Mutating a minibinder against the biotinyl-binding domain of pyruvate carboxylase

The starting design is a helical minibinder of 85 residues. It rests its second and third helices, and the loop between them, against the biotinyl-binding domain of Bacillus subtilis pyruvate carboxylase. All structures and binding effects described here are inferred by computation, not observed in experiments.

Starting design: SRRKELFRQVEELKEFFRKLEKLVKSEQSKLDMEQFGKMKPKDEEDAEEFFKMSLSYFAYLKEIEDSEEIKRMISEMEKKIKKLL

Target: KADRTNPSHIAASMPGTVIKVLAEAGTKVNKGDHLMINEAMKMETTVQAPFSGTIKQVHVKNGEPIQTGDLLLEIE

Co-folded model of the target and the binder:
Amino acid sequence: KADRTNPSHIAASMPGTVIKVLAEAGTKVNKGDHLMINEAMKMETTVQAPFSGTIKQVHVKNGEPIQTGDLLLEIE
Amino acid sequence: SRRKELFRQVEELKEFFRKLEKLVKSEQSKLDMEQFGKMKPKDEEDAEEFFKMSLSYFAYLKEIEDSEEIKRMISEMEKKIKKLL
Repeated sequence: KADRTNPSHIAASMPGTVIKVLAEAGTKVNKGDHLMINEAMKMETTVQAPFSGTIKQVHVKNGEPIQTGDLLLEIE
Repeated sequence: SRRKELFRQVEELKEFFRKLEKLVKSEQSKLDMEQFGKMKPKDEEDAEEFFKMSLSYFAYLKEIEDSEEIKRMISEMEKKIKKLL
């Protein structure tokens, strides 16, 4: 689902479930900010901003199952 | 024993992720590999799941990674962990 050539697309690295989306569309984030919390292998994992920018869109919601490569959110 | 073999490979795979983190250019990839390196499989089922998740990520990573040397390294690790599944 994520465009592999688009650096604004933040993709899931592993299968799991979204626990809590922390990011909000239209807000500014800094590199390293926690954008959401997921569960994989019975452990919490975090998705962090790889660069500073503005959240363009969030594509998932709490409780949603995800697979490697799924588009989670966009940062511009 | 199989359990010892699986956990030896788990540690090798985690170290491989830490090595790749230093080699890849993408900040997203670095963050992803950091998460894999922090995983703590507790038993044989967890270890096998960790291998399967890693294989899925490796397939994804090879499609976005430009370096032929990194892709070769990934393919070699894939072969090692597939032998245990």

Residues belong to the binder unless marked as the target's. On helix 2, E27 forms a salt bridge with target K31, Q28 hydrogen-bonds to the backbone of target P7 and H9, L31 lies against target Q48 and P50, and F36 covers target S13 and M14. M39, P41, F50 and M53 gather around target M41. Further along helix 3, Y60 meets target T68 and G69, while E63 and I64 reach target R4. Each mutant is built from, and compared with, the best design so far, called the parent.

1. K42, in the binder's loop, has no stable partner, and I64 touches target R4. What does K42R+I64Y do? Result: Computed binding goes up, and this mutant becomes the parent. Y64 stays against target R4, while R42 sits near the like-charged target K42. An aromatic ring beside arginine is the more plausible benefit, although neither mutation is tested alone.

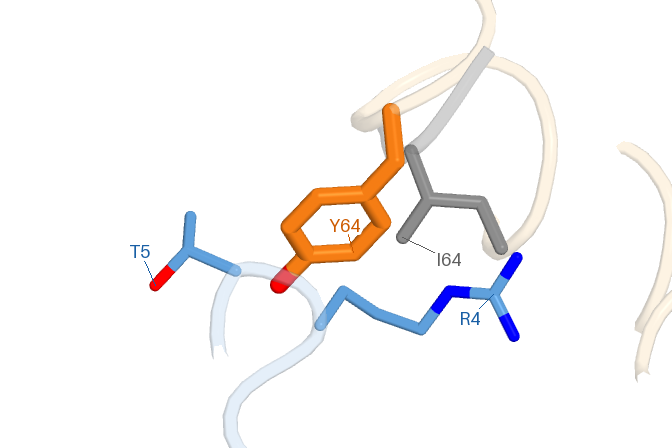
I64Y beside target R4 and T5, with the old side chain in gray, the new one in orange and target residues in blue. Dashes in these pictures mark polar contacts in a single prediction; only those that persist from model to model count as bonds in the text.

2. In this parent, Q35 only grazes target M14, T45, T46 and Q48, and Y64 rests on target R4. How does Q35N+Y64Q fare? Result: The pair is predicted to be tolerated, and the parent stays. N35 hydrogen-bonds to the backbone of target T46, Q64 still touches target R4, and Y60 gains a hydrogen bond to that arginine. These bonds may make up for the missing ring.

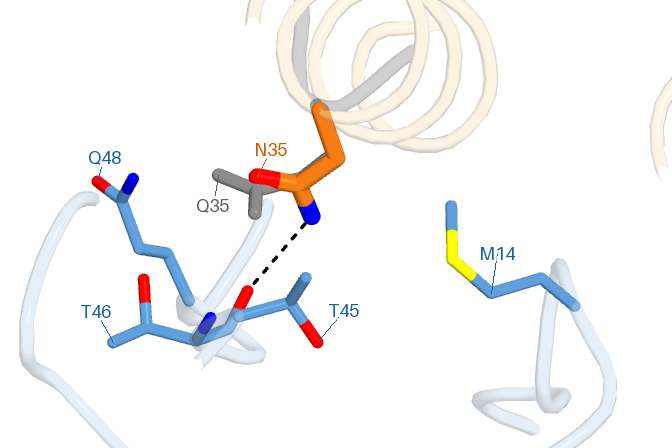
Q35N with target M14, T45, T46 and Q48.

3. E21 has no lasting target contact, S29 hydrogen-bonds to target R4, M39 lies among target M14, M41 and M43, and R42 is near target K42. What follows from E21P+S29L+M39I+R42K? Result: Computed binding goes down. L29 loses the hydrogen bond, I39 misses target M43, and neither P21 nor K42 engages the target. The lost contacts could be responsible, as could a proline straining helix 1.

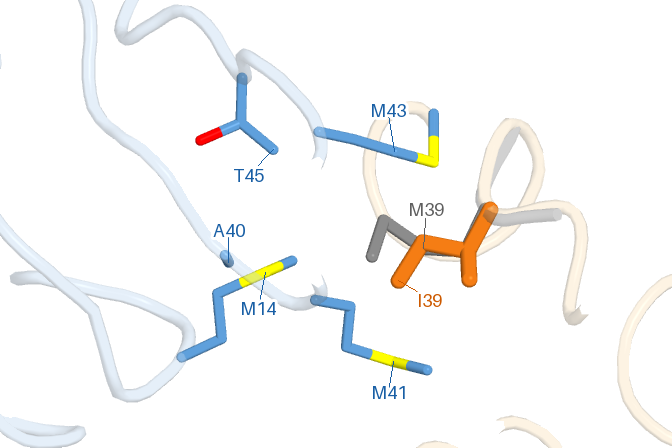
M39I with target M14, M41 and M43.

4. Q28 bonds to the backbone of target H9 and touches target I10 and P50. D32 meets target S13, F36 covers target S13 and M14, and D46 brushes target M41. What does Q28E+D32T+F36N+D46I do? Result: The predicted loss is large. The binder can no longer be placed reliably on the target, so its contacts cannot show which mutation is to blame.

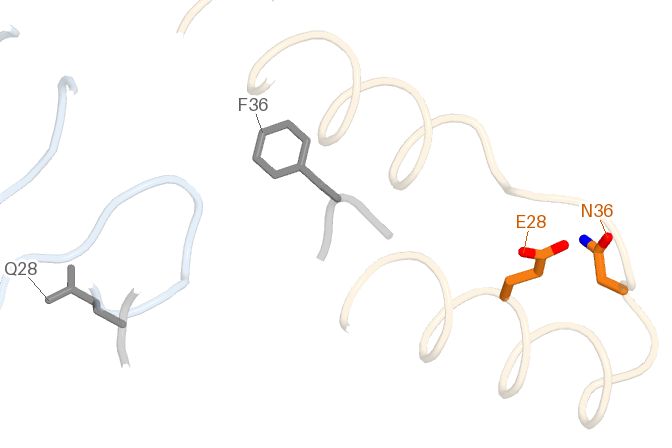
Q28E+F36N, with the parent overlaid on the mutant's pose.

5. M39 nestles against target M14, M41 and M43. What is the effect of M39T alone? Result: The modelled interface deteriorates sharply. T39 only skims target M41 and M43, and the binder shifts, breaking the salt bridge from E27 and moving Q28 to the backbone of target T46 and Q48. Threonine is probably too short and polar for this cluster of methionines.

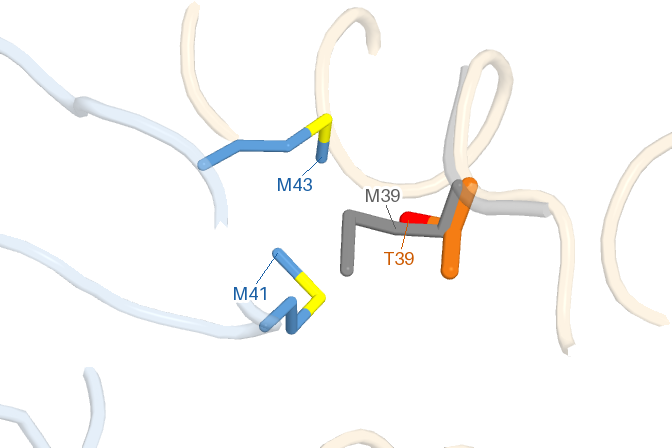
M39T with target M41 and M43, the parent overlaid on the mutant's pose.

6. M39 contacts those same methionines, and Y57 leans on target S13. How does M39I+Y57F compare? Result: There is a slight predicted loss. F57 keeps its contact and I39 retains target M14 and M41, but target M43 is lost and P41 leaves target M41. Isoleucine seems to preserve much of methionine's hydrophobic role without matching its reach.

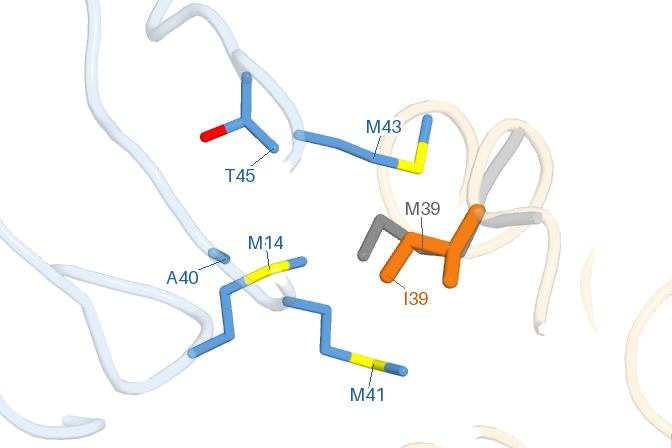
M39I beside target M14, A40, M41 and M43.

7. L31 touches target Q48 and P50, D32 meets target S13, K40 grazes target M43, and Y60 lies on target R4, T68 and G69. What comes of L31V+D32Y+K40V+Y60W? Result: Computed binding is about unchanged, and the parent stays. Y32 and W60 both reach target A11 and add backbone hydrogen bonds. V31 loses target Q48, however, and Q28 lets go of target H9, I10 and P50. Gains and losses appear to cancel.

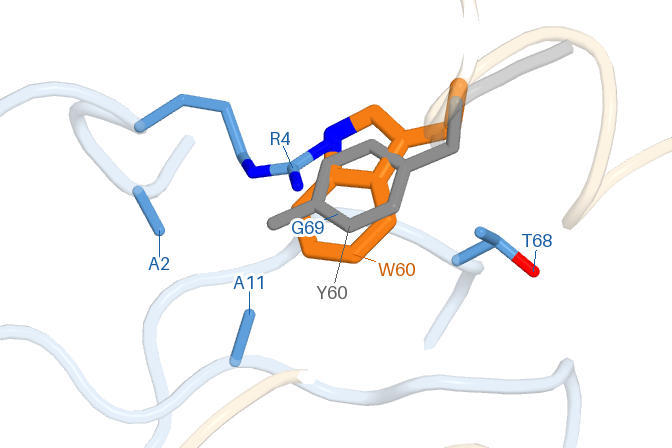
Y60W with target R4, A11, T68 and G69.

8. M53, in helix 3, presses against target P15, A40 and M41. What does M53P do? Result: It is predicted to be severely damaging. P53 still touches target P15 and M41, but P41 and E49 both lose target M41. Proline lacks the amide hydrogen that a helix needs, so a distorted backbone is a likelier cause than the smaller side chain.

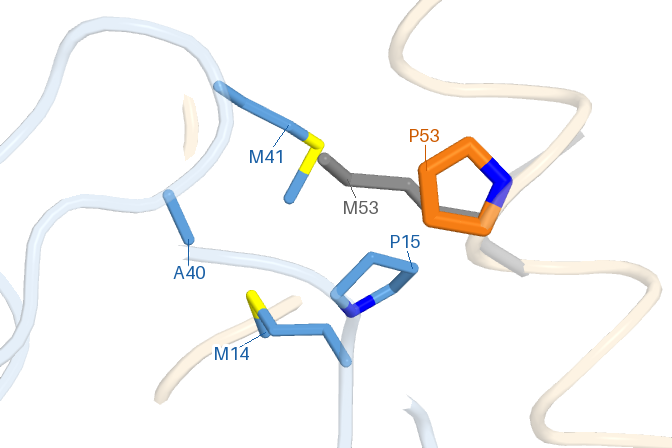
M53P with target M14, P15, A40 and M41.

9. Q28 holds the backbone of target H9, Q35 skims the region around target T46, F36 covers target S13 and M14, and Y64 meets target R4. What about Q28N+Q35N+F36A+Y64Q? Result: Computed binding goes down steeply. The binder shifts, taking N28 to target Q48, N35 to target M43 and A36 to target M41. Since Q35N+Y64Q is tolerated in mutant 2, suspicion falls on Q28N, F36A or both.

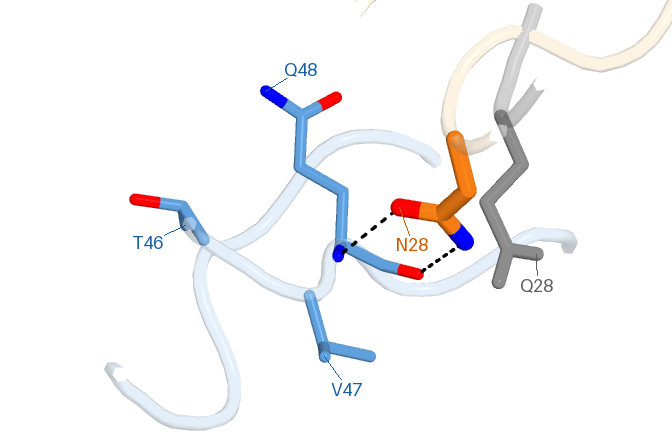
Q28N with target T46, V47 and Q48, the parent overlaid on the mutant's pose.

10. F36 lays its ring over target S13 and M14. How does F36I fare? Result: It is predicted to diminish binding. I36 hardly reaches either residue, M39 loses target M14, and E27 and Q28 come away from target P50. Hydrophobicity alone seems insufficient here, as the branched side chain lacks the ring's length and breadth.

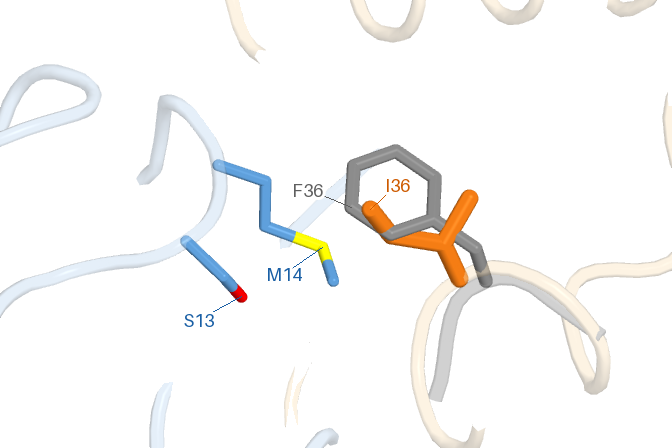
F36I with target S13 and M14.

11. D32 touches target S13, M39 the target's methionine cluster, F50 target M41, and Y60 target R4, T68 and G69. What does D32S+M39Y+F50W+Y60T bring? Result: The modelled interface deteriorates greatly. S32 gains a hydrogen bond to target S13, but Y39 and W50 contact only target M41, and T60 keeps only target R4. Bulky rings may fit poorly around the methionine, while threonine leaves target T68 and G69 uncovered.

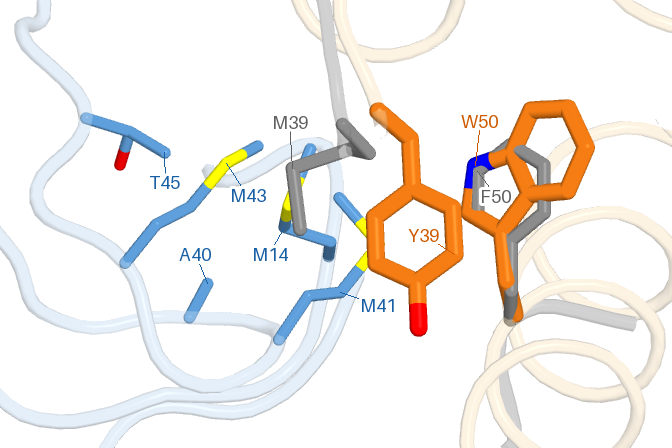
M39Y+F50W with target M14, M41 and M43.

12. S29 bonds to target R4, L31 rests on target Q48 and P50, R42 is near target K42, and F50 contacts target M41. What is the effect of S29D+L31M+R42Q+F50K? Result: It gives a predicted loss. M31 adds target A49, Q42 bonds to target K42, and K50 bonds to the backbone of target M41. Yet D29 has no stable partner, and M39 loses target M14 and M43. The new polar bonds may not repay the lost hydrophobic packing.

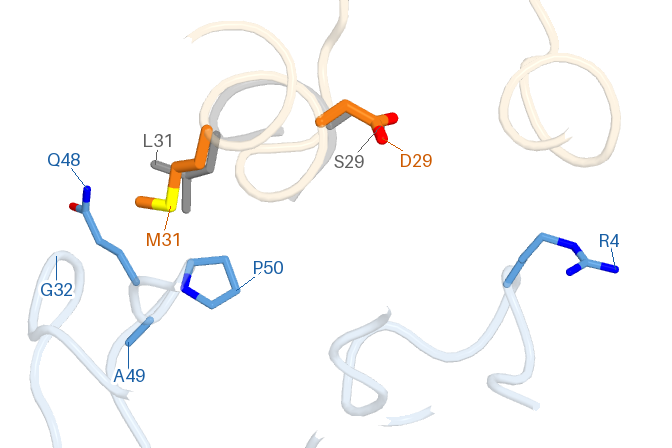
L31M+S29D with target R4, Q48, A49 and P50.

13. M53 sits against target P15, A40 and M41. What happens with M53F? Result: There is a slight predicted gain, and this mutant becomes the parent. F53 trades target A40 for target M14 while keeping its other partners, and Q35 settles onto target T45. The ring may fit this nonpolar patch a little more closely.

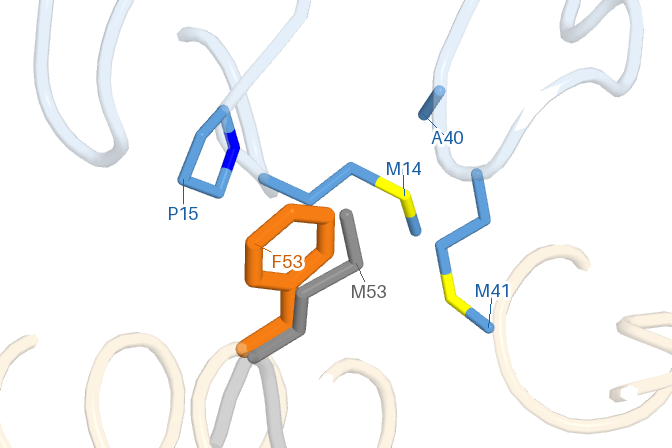
M53F with target M14, P15, A40 and M41.

14. S29 now has no lasting contact, S56 grazes target T68, Y60 lies on target R4, T68 and G69, and E63 forms a salt bridge with target R4. How does S29D+S56D+Y60F+E63D compare? Result: It is predicted to boost binding and becomes the parent. D29 takes over the salt bridge as D63 disengages, F60 adds target A11, and D56 only brushes target P15 and T68. The relocated charge pair or the ring's fit may help, but neither is isolated, and D29 makes no such bridge in mutant 12.

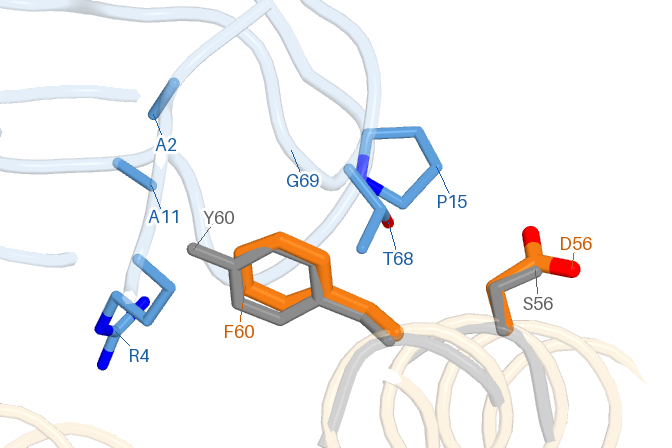
Y60F+S56D with target R4, A11, P15, T68 and G69.

15. L31 lies against target Q48 and P50. What does L31T do? Result: Computed binding goes down. T31 makes only glancing contact with both, and a new salt bridge from E45 to target K42 does not compensate. This spot probably prefers a nonpolar side chain, since the similarly sized valine is tolerated within mutant 7.

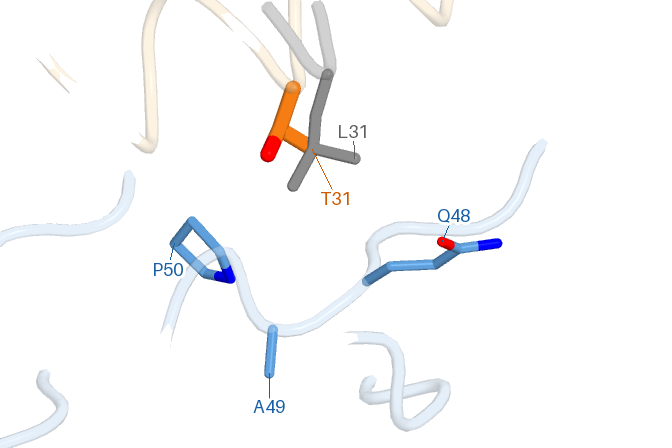
L31T with target Q48, A49 and P50.

16. Q35 touches target T45, D43 has no stable partner, F53 covers target M14, P15 and M41, and F60 meets target R4, A11, T68 and G69. What follows from Q35E+D43S+F53D+F60Y? Result: Computed binding probably goes down. E35 bonds to the backbone of target T46, Y60 bonds to target R4 but loses target A11, and D53 keeps only target P15. Placing a charge on a nonpolar patch could explain a loss.

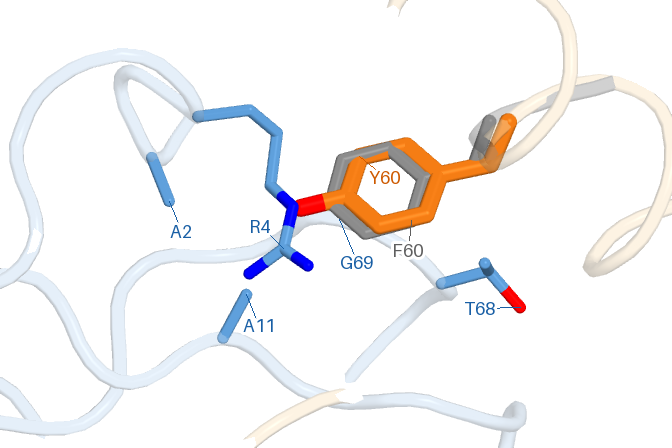
F60Y with target R4, A11, T68 and G69.

17. Q28 bonds to the backbone of target P7 and H9 and touches target R4, I10 and P50, while Y64 rests on target R4. How does Q28T+Y64E fare? Result: The pair is predicted to be highly damaging. T28 loses the hydrogen bonds and scarcely reaches target I10 and P50, whereas E64 contacts target R4 and T5. Shortening residue 28 is the likelier cause, though Y64E may contribute.

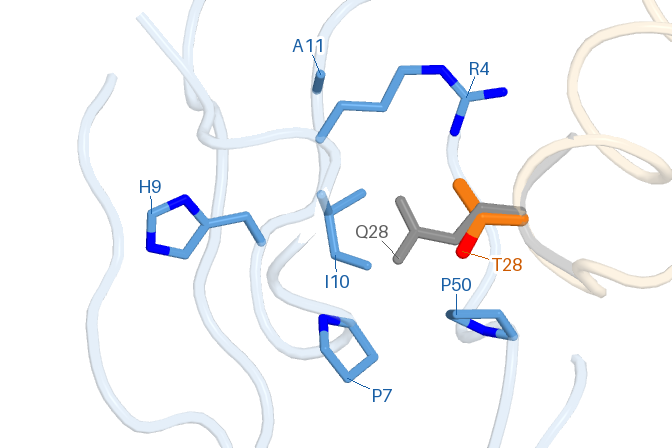
Q28T with target P7, H9, I10 and P50.

18. F53 spans target M14, P15 and M41. What is the effect of F53I? Result: Computed binding holds about level, and the parent stays. I53 touches the same residues, which suggests that this patch does not require an aromatic ring.

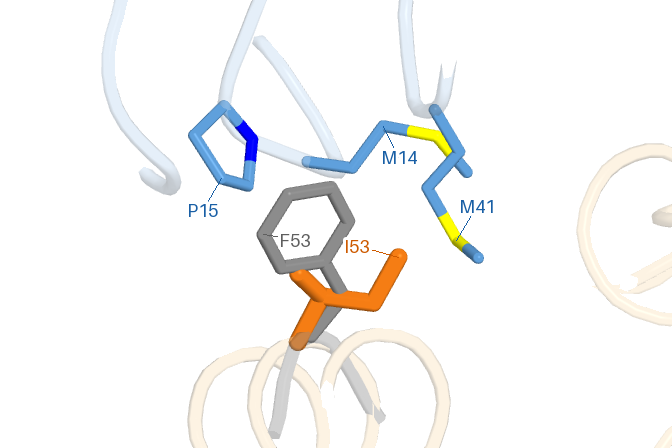
F53I with target M14, P15 and M41.

19. F53 covers that same patch, and D56 skims target P15 and T68. What does F53A+D56S do? Result: The pair is predicted to be tolerated, and the parent stays. A53 only grazes the patch, and S56 lightly touches target T68. The contacts do not explain why losing this packing costs so little.

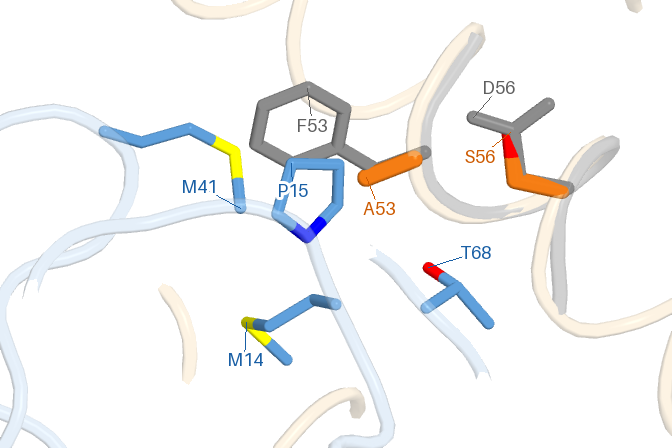
F53A+D56S with target M14, P15, M41 and T68.

The best design is mutant 14, which carries S29D+K42R+M53F+S56D+Y60F+E63D+I64Y relative to the start. Its predicted binding is far better than that of the starting design, and its interface is modelled with confidence.

Final design: SRRKELFRQVEELKEFFRKLEKLVKSEQDKLDMEQFGKMKPRDEEDAEEFFKFSLDYFAFLKDYEDSEEIKRMISEMEKKIKKLL

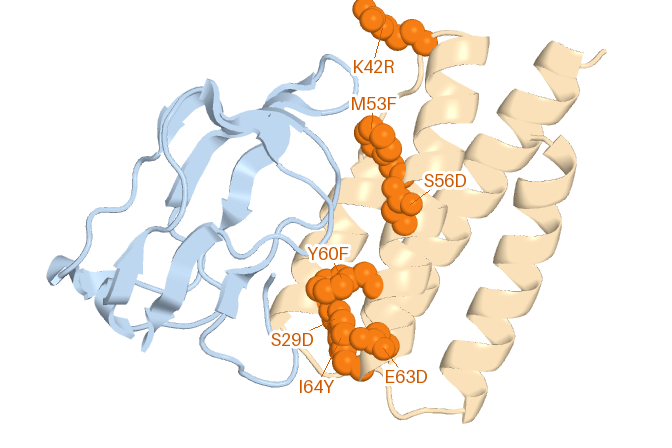
The final complex, with the target in pale blue, the binder in pale orange and side chains that differ from the start as orange spheres.

The predictions favor a binder that keeps its hydrophobic contacts along helix 2 and the following loop. Single mutations give the clearest support to a long, flexible methionine at 39 among target M14, M41 and M43, a phenylalanine at 36 over target S13 and M14, and a nonpolar residue such as leucine at 31 against target P50. Glutamine at 28, long enough to hydrogen-bond to the target's backbone, also appears favored. Every mutant replacing it shows a large predicted loss, though each carries other mutations, and mutant 7 gives up its contacts at no net cost. Phenylalanine at 50, against target M41, is likewise supported only by combined mutations.

Around target R4, the favored arrangement has aromatic rings at 60 and 64 and an aspartate at 29, although their separate contributions are unresolved. Position 53 is more permissive: phenylalanine has a slight predicted edge over methionine, but isoleucine does about as well, as does alanine alongside D56S. The predictions argue against proline at 53, against threonine at 31 or 39 and against isoleucine at 36. More tentatively, they disfavor charged side chains at 50 and 53, which face the target's methionines.